# Shaping a helical minibinder against a pentapeptide repeat protein

The target is a pentapeptide repeat-containing protein from Bacillota: MIIIKSNANHPIEINLDTLEKANLNNMNLHRALLSKANLRGASLIKADLRSAELEGADLSYTNLTEAELMVAYACGANLMFANLIHSKLNGTDLRDANLLNADLTGADVWNANFQRAKLQGAIMRCNRLSEANLKGAFYDDSTEWPDDFDPLERGAQKIG

The starting design is a 63-residue minibinder: MSERQKILKAAEDDVNEILRVLEDRFDEINSYPDEYEEEAKELLAAIRAFREIRRAIRKLRAQ

The two are predicted to dock like this:
């Protein structure tokens, strides 16, 4: 049994030995305290992670399809190879996050903060990217952008 | 827990309550981005400012 603390006053009880590769689909993780948690490979399809604390969490290889991450605090989180298709990232703080090869197709990134995020290989065909902060984000030739989007004009830095 | 740690914990608890109120309002209006766009931006700026304060308190608590 894992107990996740939450700023919403009620601990979240999970009948699992580990969060790695866990099935957390549709879970209510609103305001969950998950900083530095090992969620590598977990399934979080349609999970509610609004305002969750994810600083430095390992979310690599996760399935976050349609997850709600609005205003989550994910500075320095590892999201490499994460599936974020159709997720809600409105106001999400992703400064210094690792998004190498992550898939953000159809995600809503209104006012998301990607400052200094690693976007090499990421699929950034997401909605409202012009409203996100890309200053200092790193990308390469394998990063996919929306039509008519110029990451250099938005302050991103091309590597390689 | 030392008296210093009790004070810092209380400060963090107060910041968390402020953040809860602001985050709840943001969640409420975020589904209507065109109608509440300016309020949502102001709320987000406030949320980010209080999170920086909380980060500082947490650093002090870790010492």
């Amino acid at each position: 049994m894992i107990i996740i603390k939450s700023n919403a006053n009620h601990p979240i009880e999970i009948n699992l030995d580990t969060l790695e590769k866990a099935n957390l689909n549709n879970m209510n993780l609103h305001r969950a305290l998950l900083s530095k948690a090992n969620l590598r490979g977990a399934s979080l399809i349609k999970a509610d992670l609004r305002s969750a604390e994810l600083e430095g969490a390992d979310l690599s290889y996760t399935n976050l399809t349609e997850a709600e991450l609005m205003v989550a605090y994910a500075c320095g989180a590892n999201l490499m190879f994460a599936n974020l298709i159709h997720s809600k990232l409105n106001g999400t703080d992703l400064r210094d996050a690792n998004l190498l090869n992550a898939d953000l197709t159809g995600a809503d990134v209104w006012n998301a903060n990607f400052q200094r995020a690693k976007l090499q290989g990421a699929i950034m065909r997401c909605n409202r990217l012009s409203e996100a902060n890309l200053k200092g984000a790193f990308y390469d030739d394998s990063t996919e952008w929306p039509d008519d989007f110029d990451p250099l004009e938005r302050g991103a830095q091309k590597i390689g | 827990m030392s008296e210093r740690q009790k004070i810092l914990k209380a400060a963090e608890d107060d910041v968390n309550e402020i953040l809860r109120v602001l985050e709840d309002r943001f969640d409420e209006i975020n589904s209507y981005p065109d109608e509440y766009e300016e309020e949502a931006k102001e709320l987000l700026a406030a949320i980010r400012a209080f999170r920086e304060i909380r980060r500082a308190i947490r650093k002090l608590r870790a010492q």

The site consists mostly of target loops, faced by two binder helices. It offers basic residues (Arg31, Arg50, Arg95, Arg128), acidic ones (Glu53, Glu55, Glu131) and the nonpolar surfaces of Val71, Tyr73 and Trp110. All structures and outcomes here come from computation, not measurement. Each step is compared with the best design so far, called the reference.

## 1. What does D24Y do in the first helix?

It is predicted to be damaging. The binder's Asp24 forms a salt bridge with the target's Arg31, whereas the uncharged tyrosine finds no lasting partner. Hydrogen bonds from binder Arg20 and Asn30 also disappear, so the disturbance seems to spread along the helix. The reference keeps Asp24.

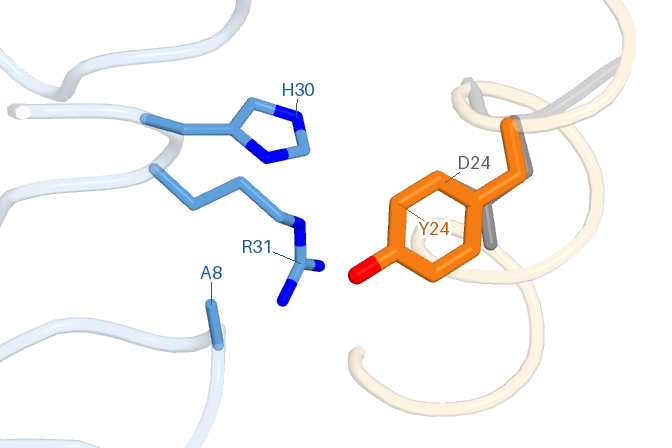
D24Y near the target's His30 and Arg31, with the old side chain gray, the new one orange and target residues blue. Each close-up shows one of several predicted models, with close polar atoms joined by dashes; the description keeps to bonds found in a majority of the models.

## 2. How does F26Y fare in the same helix?

It underperforms in silico, and Phe26 stays. This binder ring rests against the target's Val71 and Trp110. With tyrosine there is no reliable model of the complex, so we can only infer that the added hydroxyl fits poorly in these nonpolar surroundings.

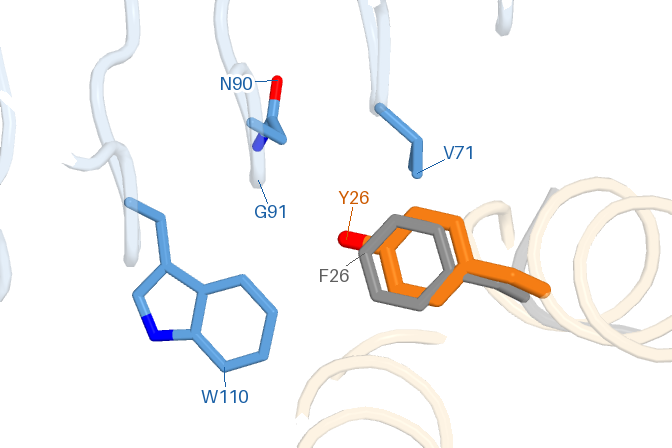
F26Y with the target's Val71, Asn90, Gly91 and Trp110.

## 3. What about A40I, in the second helix?

This swap is expected to hurt and is dropped. Alanine and isoleucine both touch the target's Trp110. Binder Pro33 and Leu44 gain contacts, but Phe26 loses that tryptophan and Asn30 parts from the target's Asn90. The bulkier side chain may be nudging the first helix out of place.

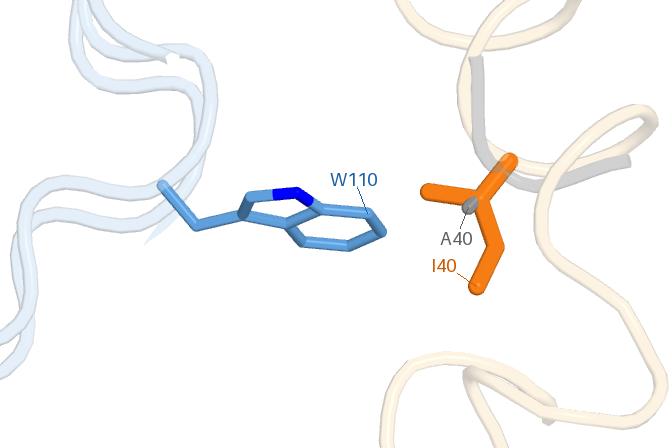
A40I beside the target's Trp110.

## 4. What follows from N30K, in the first helix?

The design ranks worse, leaving the reference unchanged. The binder's Asn30 lies against the target's Asn90 and hydrogen-bonds to it. Lysine gives up both interactions and touches the target's Met70 instead, apparently a poor exchange.

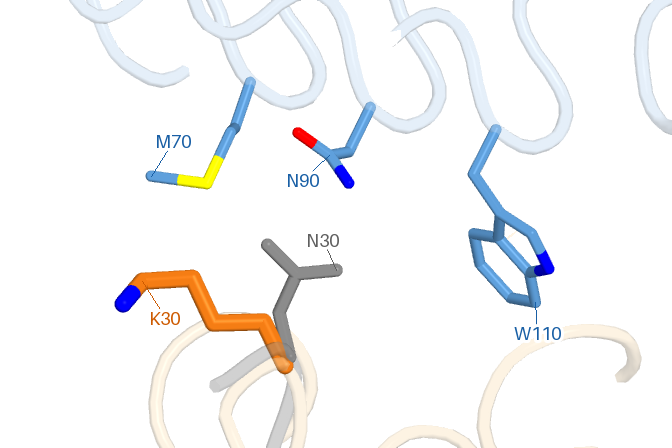
N30K with the target's Met70, Asn90 and Trp110.

## 5. Does R48Q matter in the second helix?

It is predicted to be tolerated, without displacing the reference. Binder Arg48 hydrogen-bonds to the backbone of the target's Asn111, while glutamine leans on target Arg95. Binder Glu52 loses its salt bridge to that arginine, and packing around the target's Trp110 is reshuffled. Gains and losses seem to cancel.

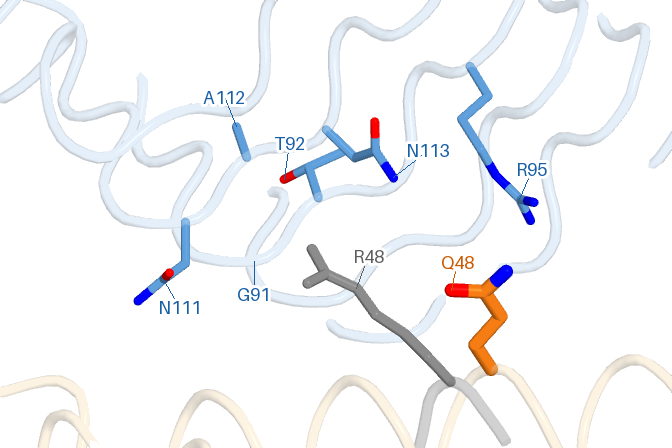
R48Q with the target's Gly91, Arg95 and Asn111.

## 6. What happens when E23D, D24E, A40L and K41R arrive together?

The combination ranks worse and is set aside. In the reference, binder Glu23 and Asp24 pair with the target's Arg31, while Ala40 and Lys41 touch its Trp110. The swaps preserve every charge but alter size and reach in both helices. No dependable placement emerges, and no single swap can be blamed.

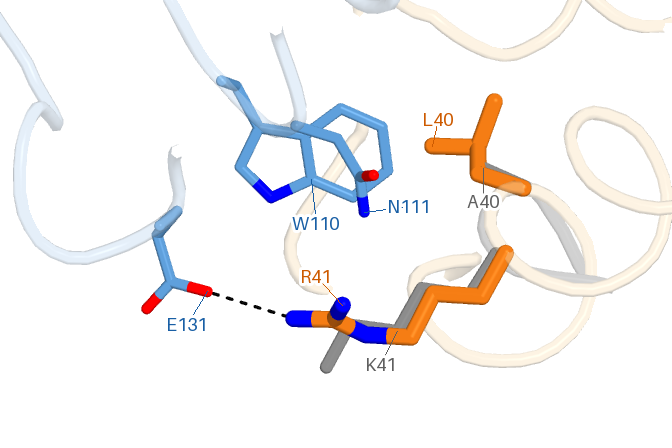
K41R and A40L near the target's Trp110, Asn111 and Glu131.

## 7. What does R51I bring to the second helix?

Predicted binding is about the same, so Arg51 remains. This binder arginine contacts the target's Val71 and Tyr73 and hydrogen-bonds to the Val71 backbone. Isoleucine keeps only Tyr73. That tyrosine gains a hydrogen bond from binder Glu23 and packing from Ile47 but loses its bond to binder Arg55, evidently an even trade.

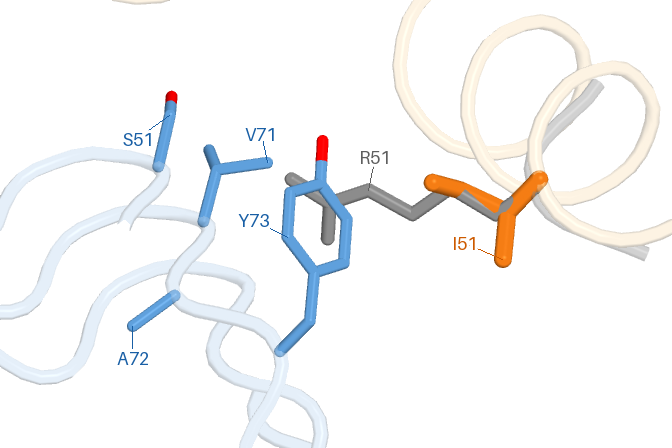
R51I with the target's Ser51, Val71 and Tyr73.

## 8. And P33L, at the start of the second helix?

It is predicted to be advantageous, and this design becomes the reference. The binder's proline touches the target's Arg128, whereas leucine settles against its Trp110. A flexible hydrocarbon side chain plausibly finds a better partner in the broad indole ring.

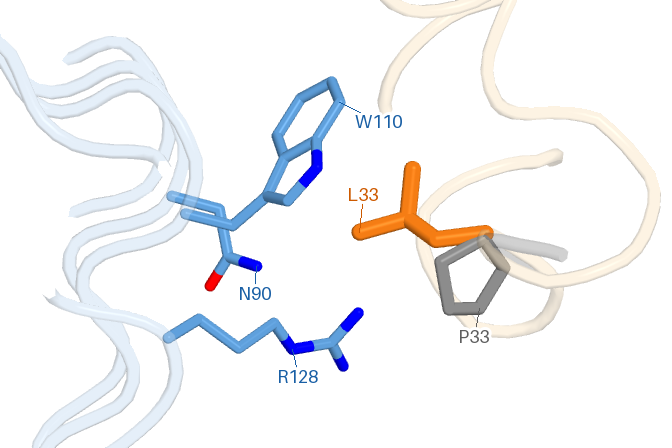
P33L with the target's Asn90, Trp110 and Arg128.

## 9. What comes of reversing a charge with E37R?

The ranking barely moves, and Glu37 is retained. In the second helix, this binder glutamate sits near the target's like-charged Glu131, and arginine turns the pairing into a salt bridge. The contacts do not explain the lack of benefit, though water can weaken such attractions considerably.

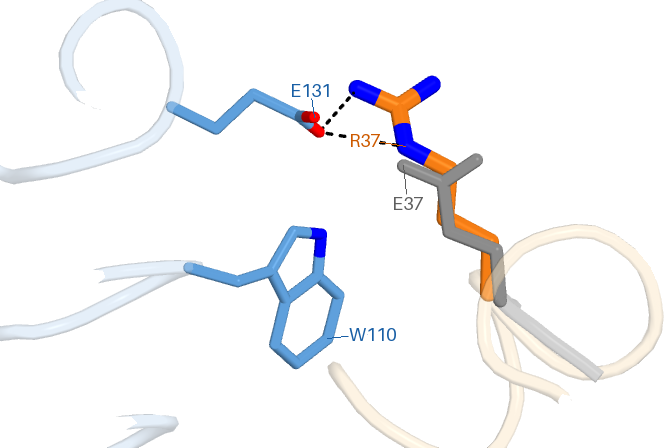
E37R with the target's Trp110 and Glu131.

## 10. How does position 26 respond to F26L?

The swap is predicted to diminish binding and is not kept. Leucine still reaches the target's Val71 but misses Trp110, while binder Asn30 picks up target Met70. With tyrosine also ranking lower, the position appears to favor a ring that is both broad and wholly nonpolar.

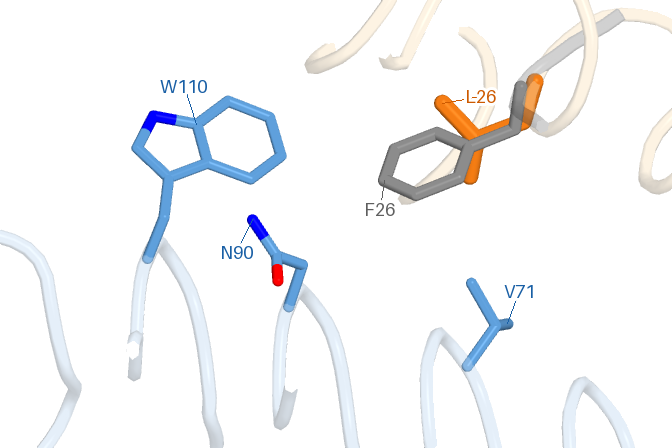
F26L with the target's Val71, Asn90 and Trp110.

## 11. What does R51I do now that the binder carries Leu33?

Again it is predicted to be tolerated, and the reference stands. Isoleucine holds the target's Tyr73 but surrenders the hydrogen bond and packing at Val71. Binder Glu23 and Ile47 once more engage Tyr73, which may offset the loss.

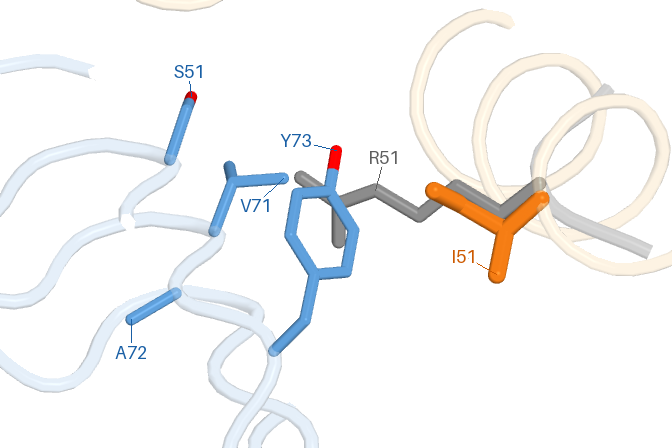
R51I beside the target's Val71, Ala72 and Tyr73.

## 12. What if the swap there is R51A?

It outperforms the reference in silico by a wide margin and takes its place. Alanine leaves the target's Val71 and touches Tyr73, which gains a hydrogen bond from binder Glu23 and packing from Ile47. Isoleucine produces the same contacts, so they cannot explain the gain. Perhaps a lone methyl group lets the helix sit more comfortably against the ring.

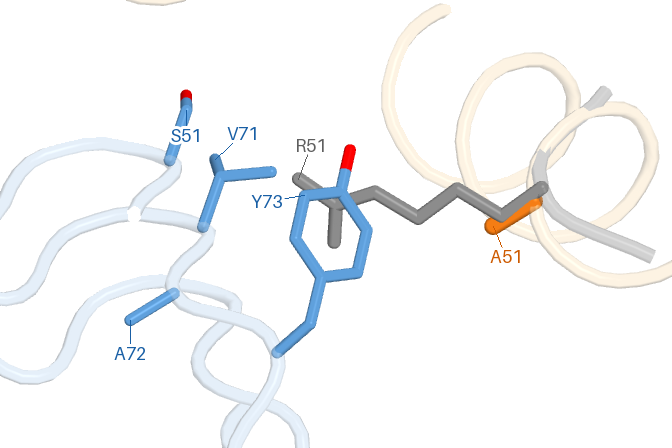
R51A with the target's Ser51, Val71 and Tyr73.

## 13. Does L19V make a difference in the first helix?

It is expected to hurt, so Leu19 stays. Both side chains merely graze the target's Tyr73, and the contacts explain little, although binder Glu52 now lies near the target's like-charged Asp93. Valine's lower helix propensity could contribute.

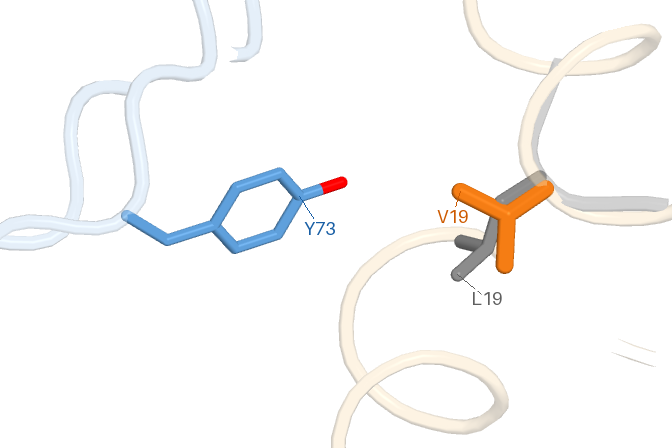
L19V near the target's Tyr73.

## 14. What is the effect of R55E in the second helix?

It is predicted to be neutral and is not adopted. In the current reference, binder Arg55 sits near the target's positive Arg95. Glutamate removes that pairing but forms no stable contact of its own, suggesting that the repulsion costs little.

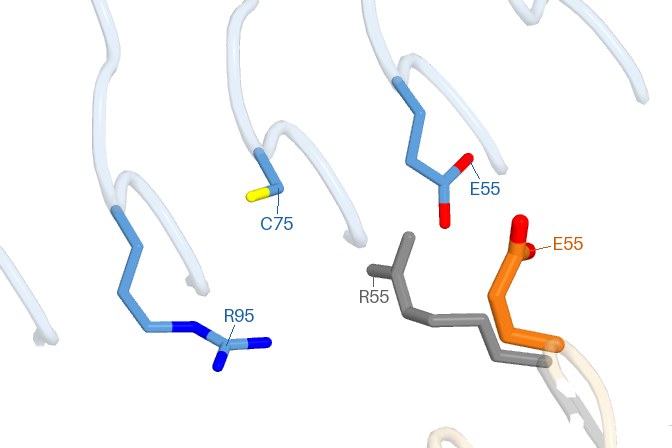
R55E with the target's Glu55, Cys75 and Arg95.

## 15. How do E37V, A40D, R54K and R58N fare together?

These second-helix swaps rank far worse and are discarded. In the reference, binder Glu37 lies near the target's Glu131, Ala40 touches its Trp110, and Arg54 and Arg58 form salt bridges with its Glu53. The variant cannot be placed with confidence. A charge against the tryptophan or weaker pairing with Glu53 might be responsible, but the effects cannot be separated.

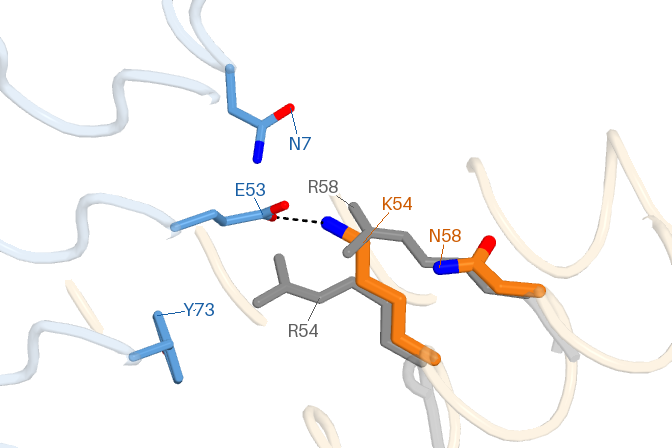
R54K and R58N with the target's Asn7, Glu53 and Tyr73.

## 16. What about A40R on its own?

It underperforms in silico, and the reference keeps Ala40. Arginine still touches the target's Trp110, but it brings positive charge near target Arg128, and binder Leu33 loses the tryptophan. As with isoleucine, a larger residue here seems to cost its neighbors their contacts.

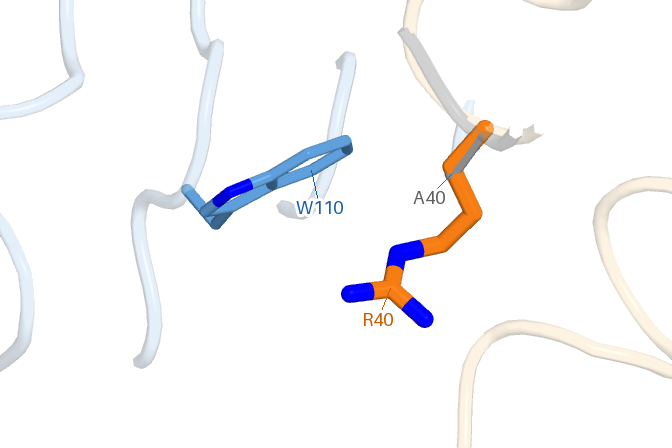
A40R beside the target's Trp110.

## 17. What do R20F, N30I, Y32N and R61M do as a set?

Together they are predicted to boost binding, and all enter the reference. In the first helix, Phe20 preserves the packing and backbone hydrogen bond with the target's Arg31 and adds contact with its Asn7. Ile30 stays against target Asn90 while exchanging Met70 for Trp110. Binder Glu23 gains a hydrogen bond to target Ser51.

Binder positions 32, in the loop, and 61, in the second helix, have no persistent target contact before or after. The new nonpolar packing is a plausible cause, but no swap is tested alone.

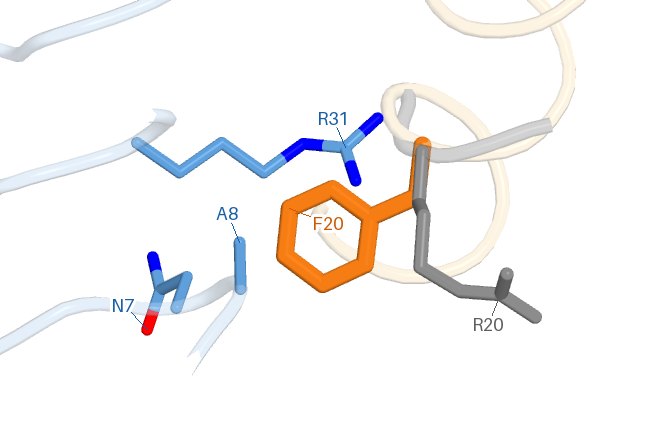
R20F with the target's Asn7, Ala8 and Arg31.

## 18. What does R58Y change in the second helix?

The design ranks about level, so Arg58 remains. Its salt bridge with the target's Glu53 gives way to a hydrogen bond and packing from tyrosine, and binder Arg54 also presses against that glutamate. A neutral donor appears able to stand in for the charge.

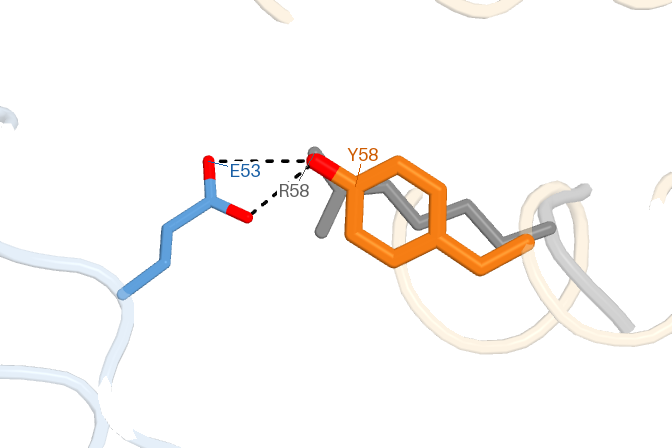
R58Y beside the target's Glu53.

## 19. And what of A51V?

It is predicted to be damaging, and the binder keeps Ala51. Both residues touch the target's Tyr73, so the contacts do not distinguish them. Since arginine and isoleucine also trail alanine, space here is probably tight.

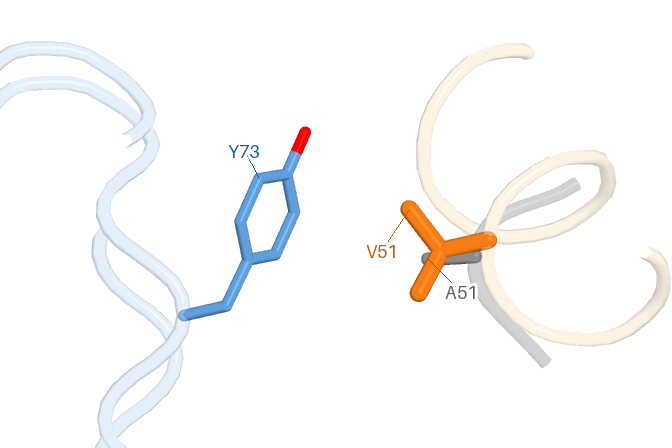
A51V beside the target's Tyr73.

## What does this target want from a binder?

The best design carries R20F, N30I, Y32N, P33L, R51A and R61M, and ranks far better than the start in silico: MSERQKILKAAEDDVNEILFVLEDRFDEIISNLDEYEEEAKELLAAIRAFAEIRRAIRKLMAQ

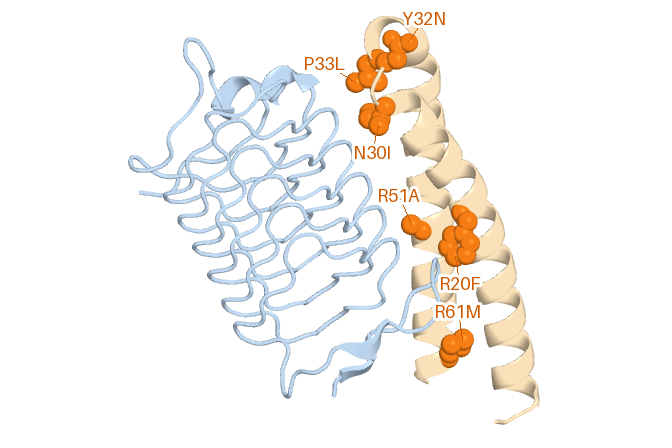
The final complex, with the target pale blue, the binder pale orange and side chains that differ from the start as orange spheres.

The predictions favor nonpolar packing around the target's Trp110, with phenylalanine at binder position 26, leucine at 33 and a small alanine at 40. Against the target's Tyr73 they favor alanine at 51, the largest single-swap gain, supported by binder Ile47 and Glu23. Binder Phe20 and Ile30 extend the packing, though their support comes only from a combined step.

Polar pairs complete the modelled interface. Binder Glu23 and Asp24 meet target Arg31, Asp27 meets target Arg50, Glu52 meets target Arg95, and Arg54 and Arg58 meet target Glu53. Of these, only Asp24 and Arg58 are swapped alone: tyrosine is predicted to hurt at 24 and to be tolerated at 58. Relieving like-charge pairings at binder positions 37 and 55 brings no computed gain.

The predictions argue against more bulk at binder positions 40 and 51, tyrosine or leucine at 26, lysine at 30 and valine at 19. Overall, they favor side chains sized to fit around the target's aromatic rings, with its Arg31 paired to acidic partners.